Sixteen Trials on a Globin Surface: What a Small Helical Binder Needs

The target is a globin domain-containing protein from Oppiidae, a family of mites, and the sequence used here may be only one domain of it. Globins are best known as helical proteins that hold a heme group.

Target sequence: MTSESLSDNEIELVKNSWDVVKKDGKHFGNQLFIDFFTKHPTYQQNFKSLANIPLSELGSSKRLLAHTTGVMYALTSLVDNLDDTEVVVEMLAKTGDNHRRRRLDVRAFDELGVVFIDLLRTALGANVLDGQLLNAWSKTYSLIVAHIKTAFQ

The binder is a 77-residue minibinder, and its starting sequence is the first reference.

Starting binder sequence: SEARRRAIRNLIRRLIKLIKEAIRFTRKLIDAIERFIASTSGDDKEKYSLKADVNIGKIDLTLHIIRVIIRKIRRLL

No binding was tested in the lab: every structure and every effect on binding described here is computed, not measured.

The binder meets a mostly helical face of the target. Part of that face is nonpolar or aromatic: A66, Y73, A74, V87 and M91. Around it sit charged residues, with K62, R63 and K94 positive and D84, E86 and E90 negative. The binder's helix 2 does most of the work. Its L50, V54, L61, I65 and V68 cover the nonpolar part, while E46, D60, R71, K72 and R75 pair with target residues of opposite charge. Each trial below changes the best design so far, called the reference.

1. The first trial is K72R, on helix 2. In the reference, the binder's K72 forms a salt bridge with the target's D84 and lies against E86. K72R appears strongly detrimental to binding in the predictions, so the reference stays as it is. The model gives no placement of R72 that can be trusted, so the new contacts are unknown. Arginine keeps the positive charge, which means that charge alone does not account for the loss.

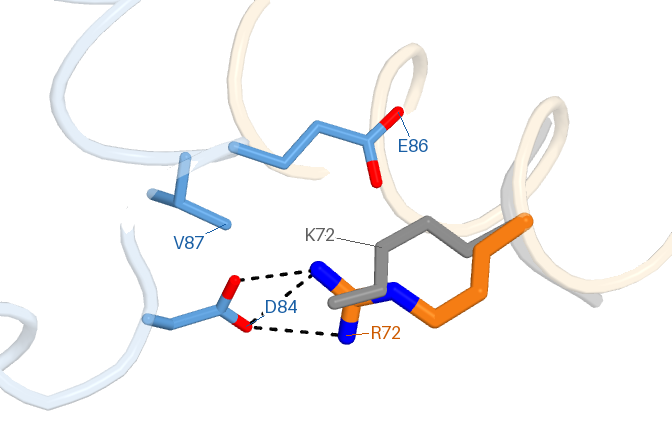
K72R, with the old side chain in gray, the new one in orange and the target's D84, E86 and V87 in blue. Only one of the repeated predictions is pictured each time, with dashes for its possible hydrogen bonds; the text goes by what most predictions agree on, which may be fewer bonds.

2. Next comes T62S, also on helix 2, where the binder's T62 hydrogen-bonds to the target's Y73. Taken alone, the T62S variant may well bind the target less tightly than the reference, which is kept. Serine retains the hydroxyl and loses only a methyl group. Its modelled position is too uncertain to read, so the contacts do not explain the drop.

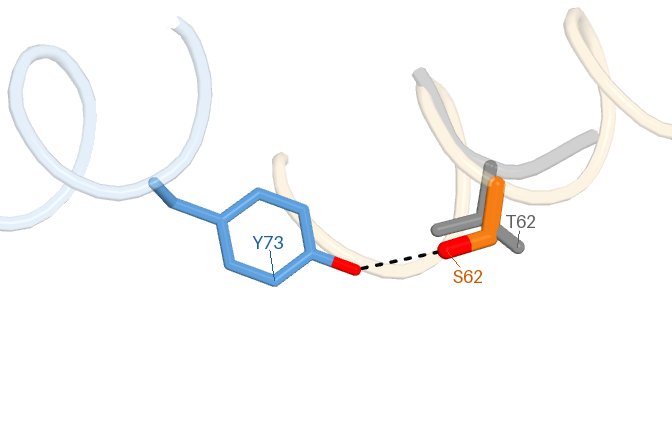
T62S beside the target's Y73.

3. This trial is D60Y. The binder's D60, on helix 2, makes a salt bridge with the target's K94. D60Y: a much better binder, by prediction, and the new reference. Y60 gives up the charge pairing but hydrogen-bonds to K94 and lies against it. On helix 1, the binder's R14 also gains a hydrogen bond to N81 and contact with D84. Those extra R14 contacts may be part of the gain, since arginine's positive charge suits an aspartate.

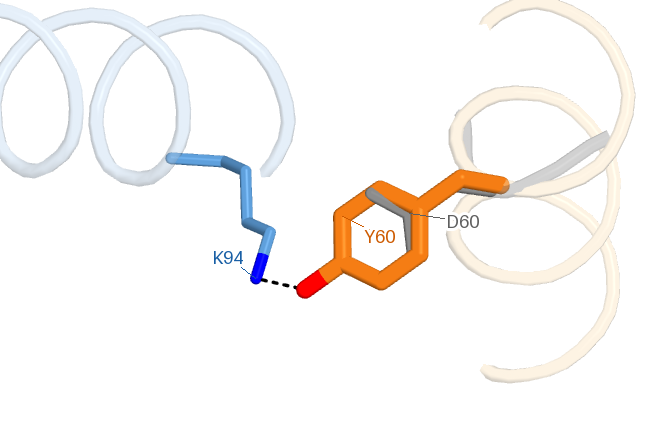
D60Y beside the target's K94.

4. K58T is on helix 2, where the binder's K58 rests against the ring of the target's Y73. Computed for K58T: weaker binding to the target, so the reference is unchanged. T58 still touches Y73. Threonine is a shorter side chain, and it may cover less of that large ring.

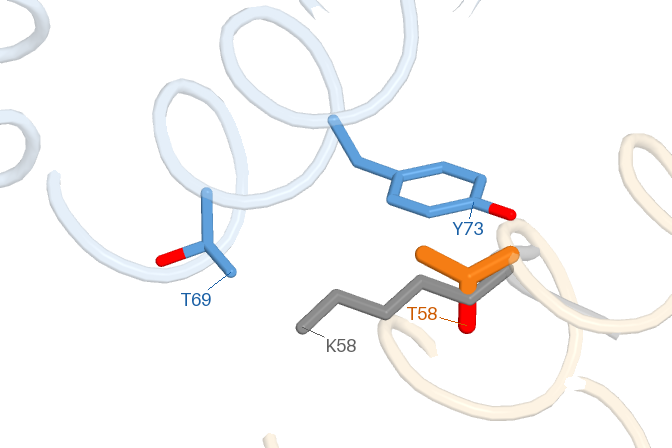
K58T beside the target's T69 and Y73.

5. Y60F returns to position 60 and removes only the tyrosine's hydroxyl. In the reference, Y60 hydrogen-bonds to the target's K94 and lies against it. Grafting Y60F onto the reference is predicted to leave its grip on the target about unchanged, and the reference stays. F60 holds no lasting contact with the target. The hydrogen bond to K94 therefore seems to add little to the predicted binding.

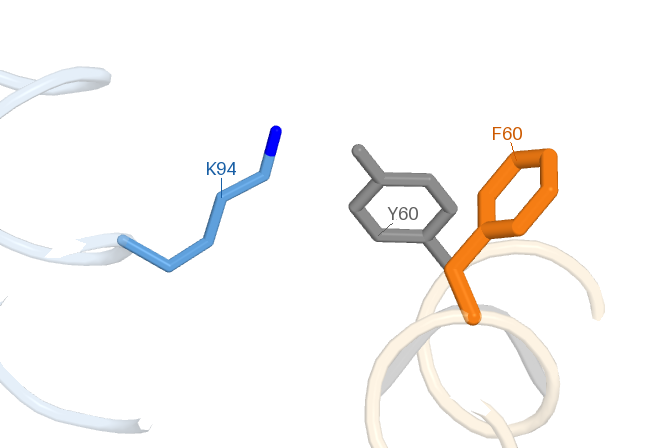
Y60F beside the target's K94.

6. Three helix 2 changes come together here: K47W/L61Y/V68H. In the reference, K47 lies against the target's K62, L61 fills a spot between Y73, A74 and M91, and V68 sits on E86, V87 and E90. K47W/L61Y/V68H appears strongly detrimental to binding in the model, and the reference is kept. W47 reaches K62 and L65, but Y61 only grazes its old neighbors and H68 no longer touches E90. Elsewhere, H64 loses its hydrogen bond to E90's backbone, R71 its salt bridge with E86, and K72 its contact with E86. Putting polar groups at two nonpolar positions may contribute, though the trial cannot separate the three changes.

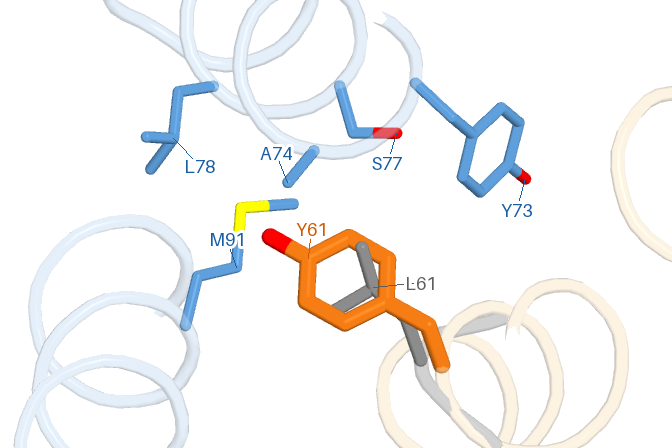
L61Y, from the K47W/L61Y/V68H trial, with the target's Y73, A74, S77, L78 and M91.

7. This trial is R14K/L50M/I65M. On helix 1, R14 bonds to the target's N81 and pairs with D84. On helix 2, L50 covers K62, R63 and A66, and I65 covers M91. Taken together, the R14K/L50M/I65M changes may well bind the target far less tightly than the reference, which stands. K14 keeps the salt bridge with D84 but loses the bond to N81. M50 touches the same residues as before, and M65 adds S77. The binder's E21 gains a hydrogen bond to Y73, while V68 loses E86. The lost N81 bond may matter, but with three changes at once the cause stays open.

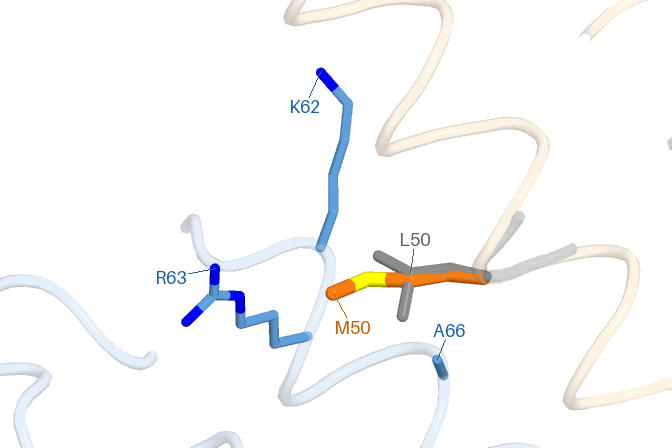
L50M, from the R14K/L50M/I65M trial, with the target's K62, R63 and A66.

8. E21R/F25L/Y60D changes two helix 1 residues and puts the original aspartate back at position 60. In the reference, E21 has no lasting contact, F25 lies against the target's Y73, and Y60 bonds to K94 and rests on it. E21R/F25L/Y60D: a better binder, by prediction, and the new reference. R21 now lies against Y73 and forms a salt bridge with D80, L25 only brushes Y73, and D60 again pairs with K94. Replacing an acid close to D80 may help by removing repulsion, but no single change can be given the credit.

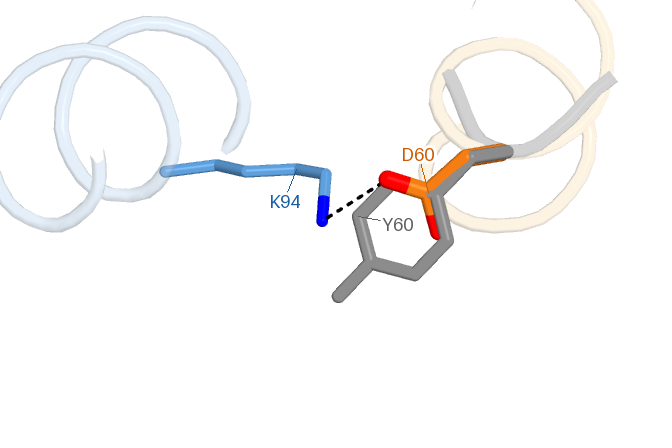
Y60D, from the E21R/F25L/Y60D trial, with the target's K94.

9. D44S/H64L/V68F is next, all on helix 2. D44 has no lasting contact. H64 hydrogen-bonds to the backbone of the target's E90 and lies against K94, while V68 covers E86, V87 and E90. Computed for D44S/H64L/V68F: much weaker binding to the target, so the reference is retained. The whole binder settles in a different place, with L64 against E12, L13 and N16, and F68 against N9, L13 and Q132. Phenylalanine is much larger than valine and may not fit the original spot, though the trial does not isolate it.

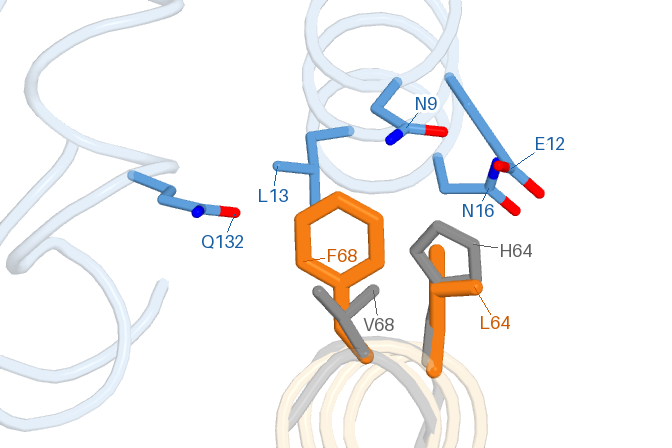
V68F and H64L, from the D44S/H64L/V68F trial, with the old binder laid onto the new pose and the target's N9, E12, L13, N16 and Q132.

10. R21I tests helix 1 position 21 by itself. The reference's R21 touches the target's Y73 and pairs with D80. Grafting R21I onto the reference is predicted to leave its grip on the target about unchanged, and the reference stays. I21 barely meets Y73 and has no charge to offer D80. The salt bridge therefore seems dispensable, which fits the idea that losing the original acid counts for more than gaining a positive charge.

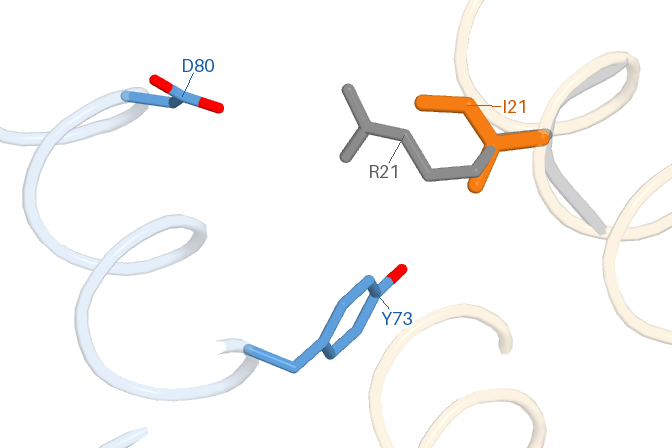
R21I beside the target's Y73 and D80.

11. T26I/I37R/H64L joins two helix 1 changes to one on helix 2. T26 and I37 have no lasting contact, while H64 bonds to the backbone of the target's E90 and lies against K94. T26I/I37R/H64L appears roughly inconsequential for binding in the predictions, and the reference is kept. I26 and R37 still touch nothing lasting. L64 gives up the hydrogen bond but covers E90, M91 and K94, and this nonpolar contact may make up for it.

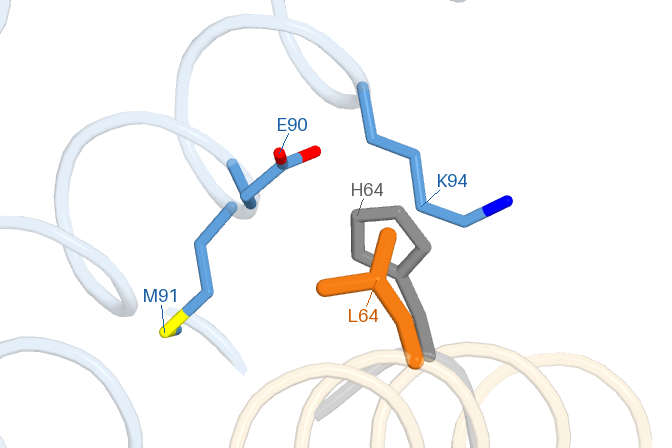
H64L, from the T26I/I37R/H64L trial, with the target's E90, M91 and K94.

12. E46D/K47G/K58L alters three helix 2 positions. E46 pairs with the target's R63, K47 lies against K62, and K58 rests on Y73. Taken together, the E46D/K47G/K58L changes may well bind the target less tightly than the reference, which is unchanged. D46 and G47 have no lasting contact, L58 still touches Y73, and I65 loses V87. Aspartate is one carbon shorter than glutamate and may fall short of R63, but the loss cannot be pinned on one change.

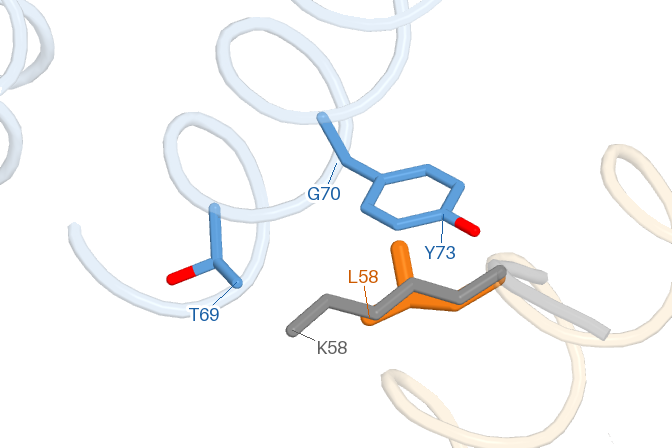
K58L, from the E46D/K47G/K58L trial, with the target's T69, G70 and Y73.

13. I69V trims one carbon from a helix 2 side chain that only grazes the target's V87. I69V: a much worse binder, by prediction, so the reference stays. V69 has no lasting contact, and R14, over on helix 1, loses its contacts with N81 and D84. Such a small trim does not obviously explain so large a drop. The loss of R14's contacts hints that the fit between binder and target has shifted.

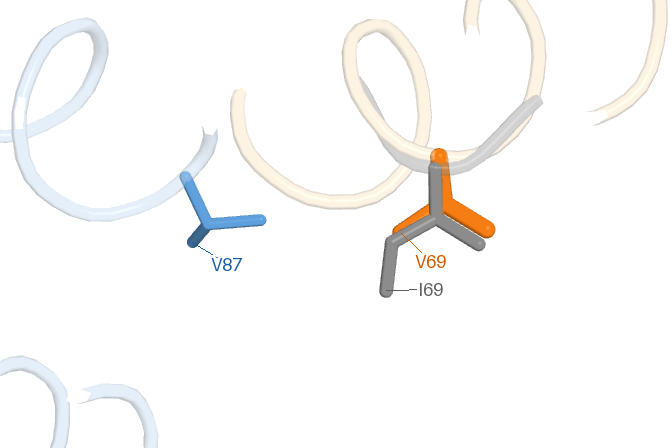
I69V beside the target's V87.

14. K58E reverses the charge at position 58, where K58 rests on the target's Y73. Computed for K58E: about unaltered binding to the target, and the reference is kept. E58 still lies against Y73. Like lysine, glutamate is a fairly long chain with a charged end, and that shape may matter more here than the sign of the charge.

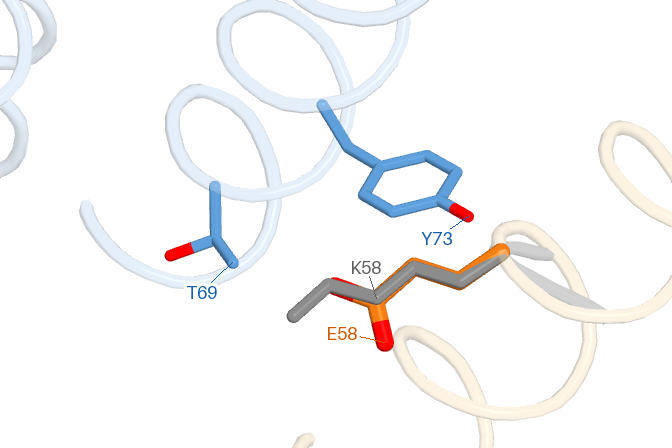
K58E beside the target's T69 and Y73.

15. K47E also reverses a charge, at a position where the reference's K47 lies against the target's K62. Grafting K47E onto the reference is predicted to leave its grip on the target about unchanged, and the reference stays. E47 keeps the contact and adds a salt bridge with K62. Opposite charges suit each other, yet the contacts do not show why this brings no predicted gain.

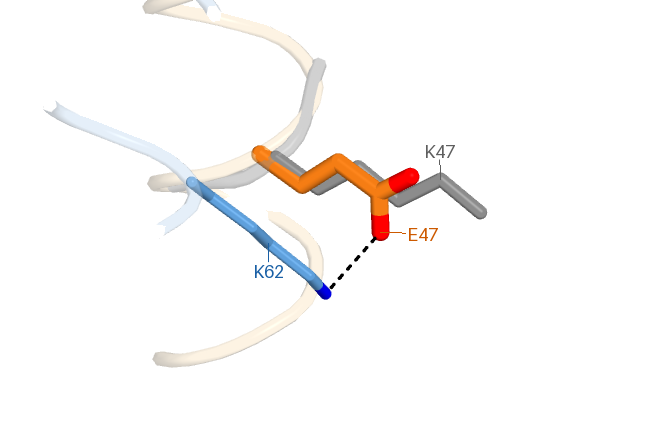
K47E beside the target's K62.

16. R71N removes a charge from helix 2, where R71 forms salt bridges with the target's E86 and E90. R71N appears roughly inconsequential for binding in the model, and the reference is kept. N71 makes no lasting contact. The binder's K72 and R75 also pair with E86, which may soften the loss.

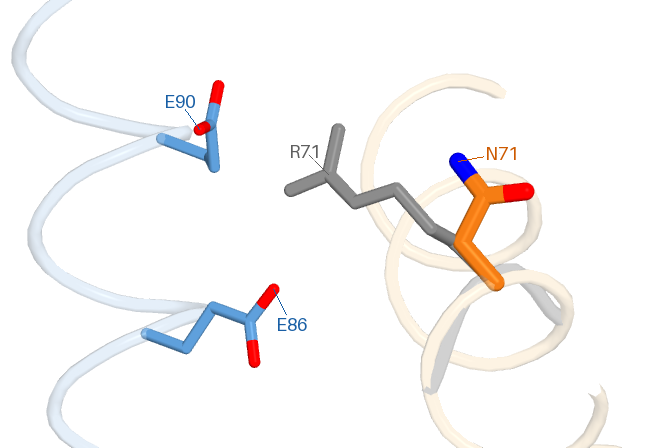
R71N beside the target's E86 and E90.

The best design is therefore the one from trial 8. It differs from the start only by E21R and F25L, because position 60 is aspartate again, and it is predicted to bind much better than the start.

Best binder sequence: SEARRRAIRNLIRRLIKLIKRAIRLTRKLIDAIERFIASTSGDDKEKYSLKADVNIGKIDLTLHIIRVIIRKIRRLL

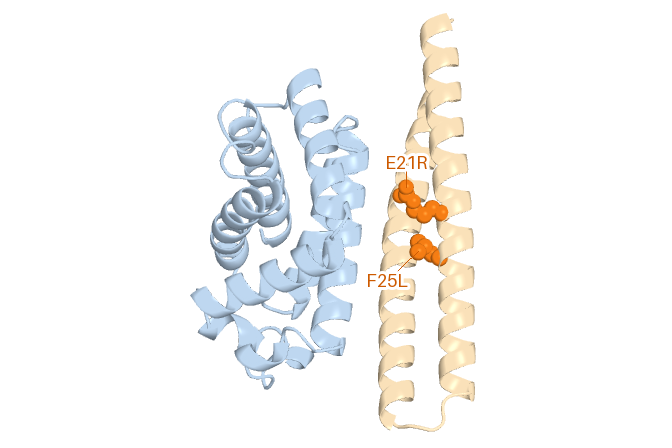
The whole complex, with the target in pale blue, the binder in pale orange and the side chains that differ from the start as orange spheres.

What does this target want from a binder? The predictions favor a helix with a nonpolar stripe, here L50, V54, L61, I65 and V68, laid over A66, Y73, A74, V87 and M91. Every trial that altered L50, L61, I65 or V68 did much worse, though always with other changes alongside, so the safest course is to keep these residues and avoid polar or bulky replacements. I69 is better left alone, since even valine is predicted to cost a great deal.

Around the stripe, charge should oppose charge, but not every pair matters equally. K72 should stay lysine, as even arginine fares badly. R71 can become asparagine at little predicted cost, and position 47 accepts lysine or glutamate. T62 is preferred to serine beside Y73. At position 58, a long chain with a charged end, lysine or glutamate, is favored over threonine, and leucine did poorly in a group. Position 64 tolerates leucine in one group.

On helix 1, R14 is worth keeping for N81 and D84, though its replacement was never tested alone. Position 21 does equally well with arginine or isoleucine, and the evidence leans against an acid near D80. Position 60 is less settled: tyrosine beat aspartate in the starting design, yet aspartate returned as part of a better group. V54 and R75 were never changed, so their importance is inferred from their contacts alone.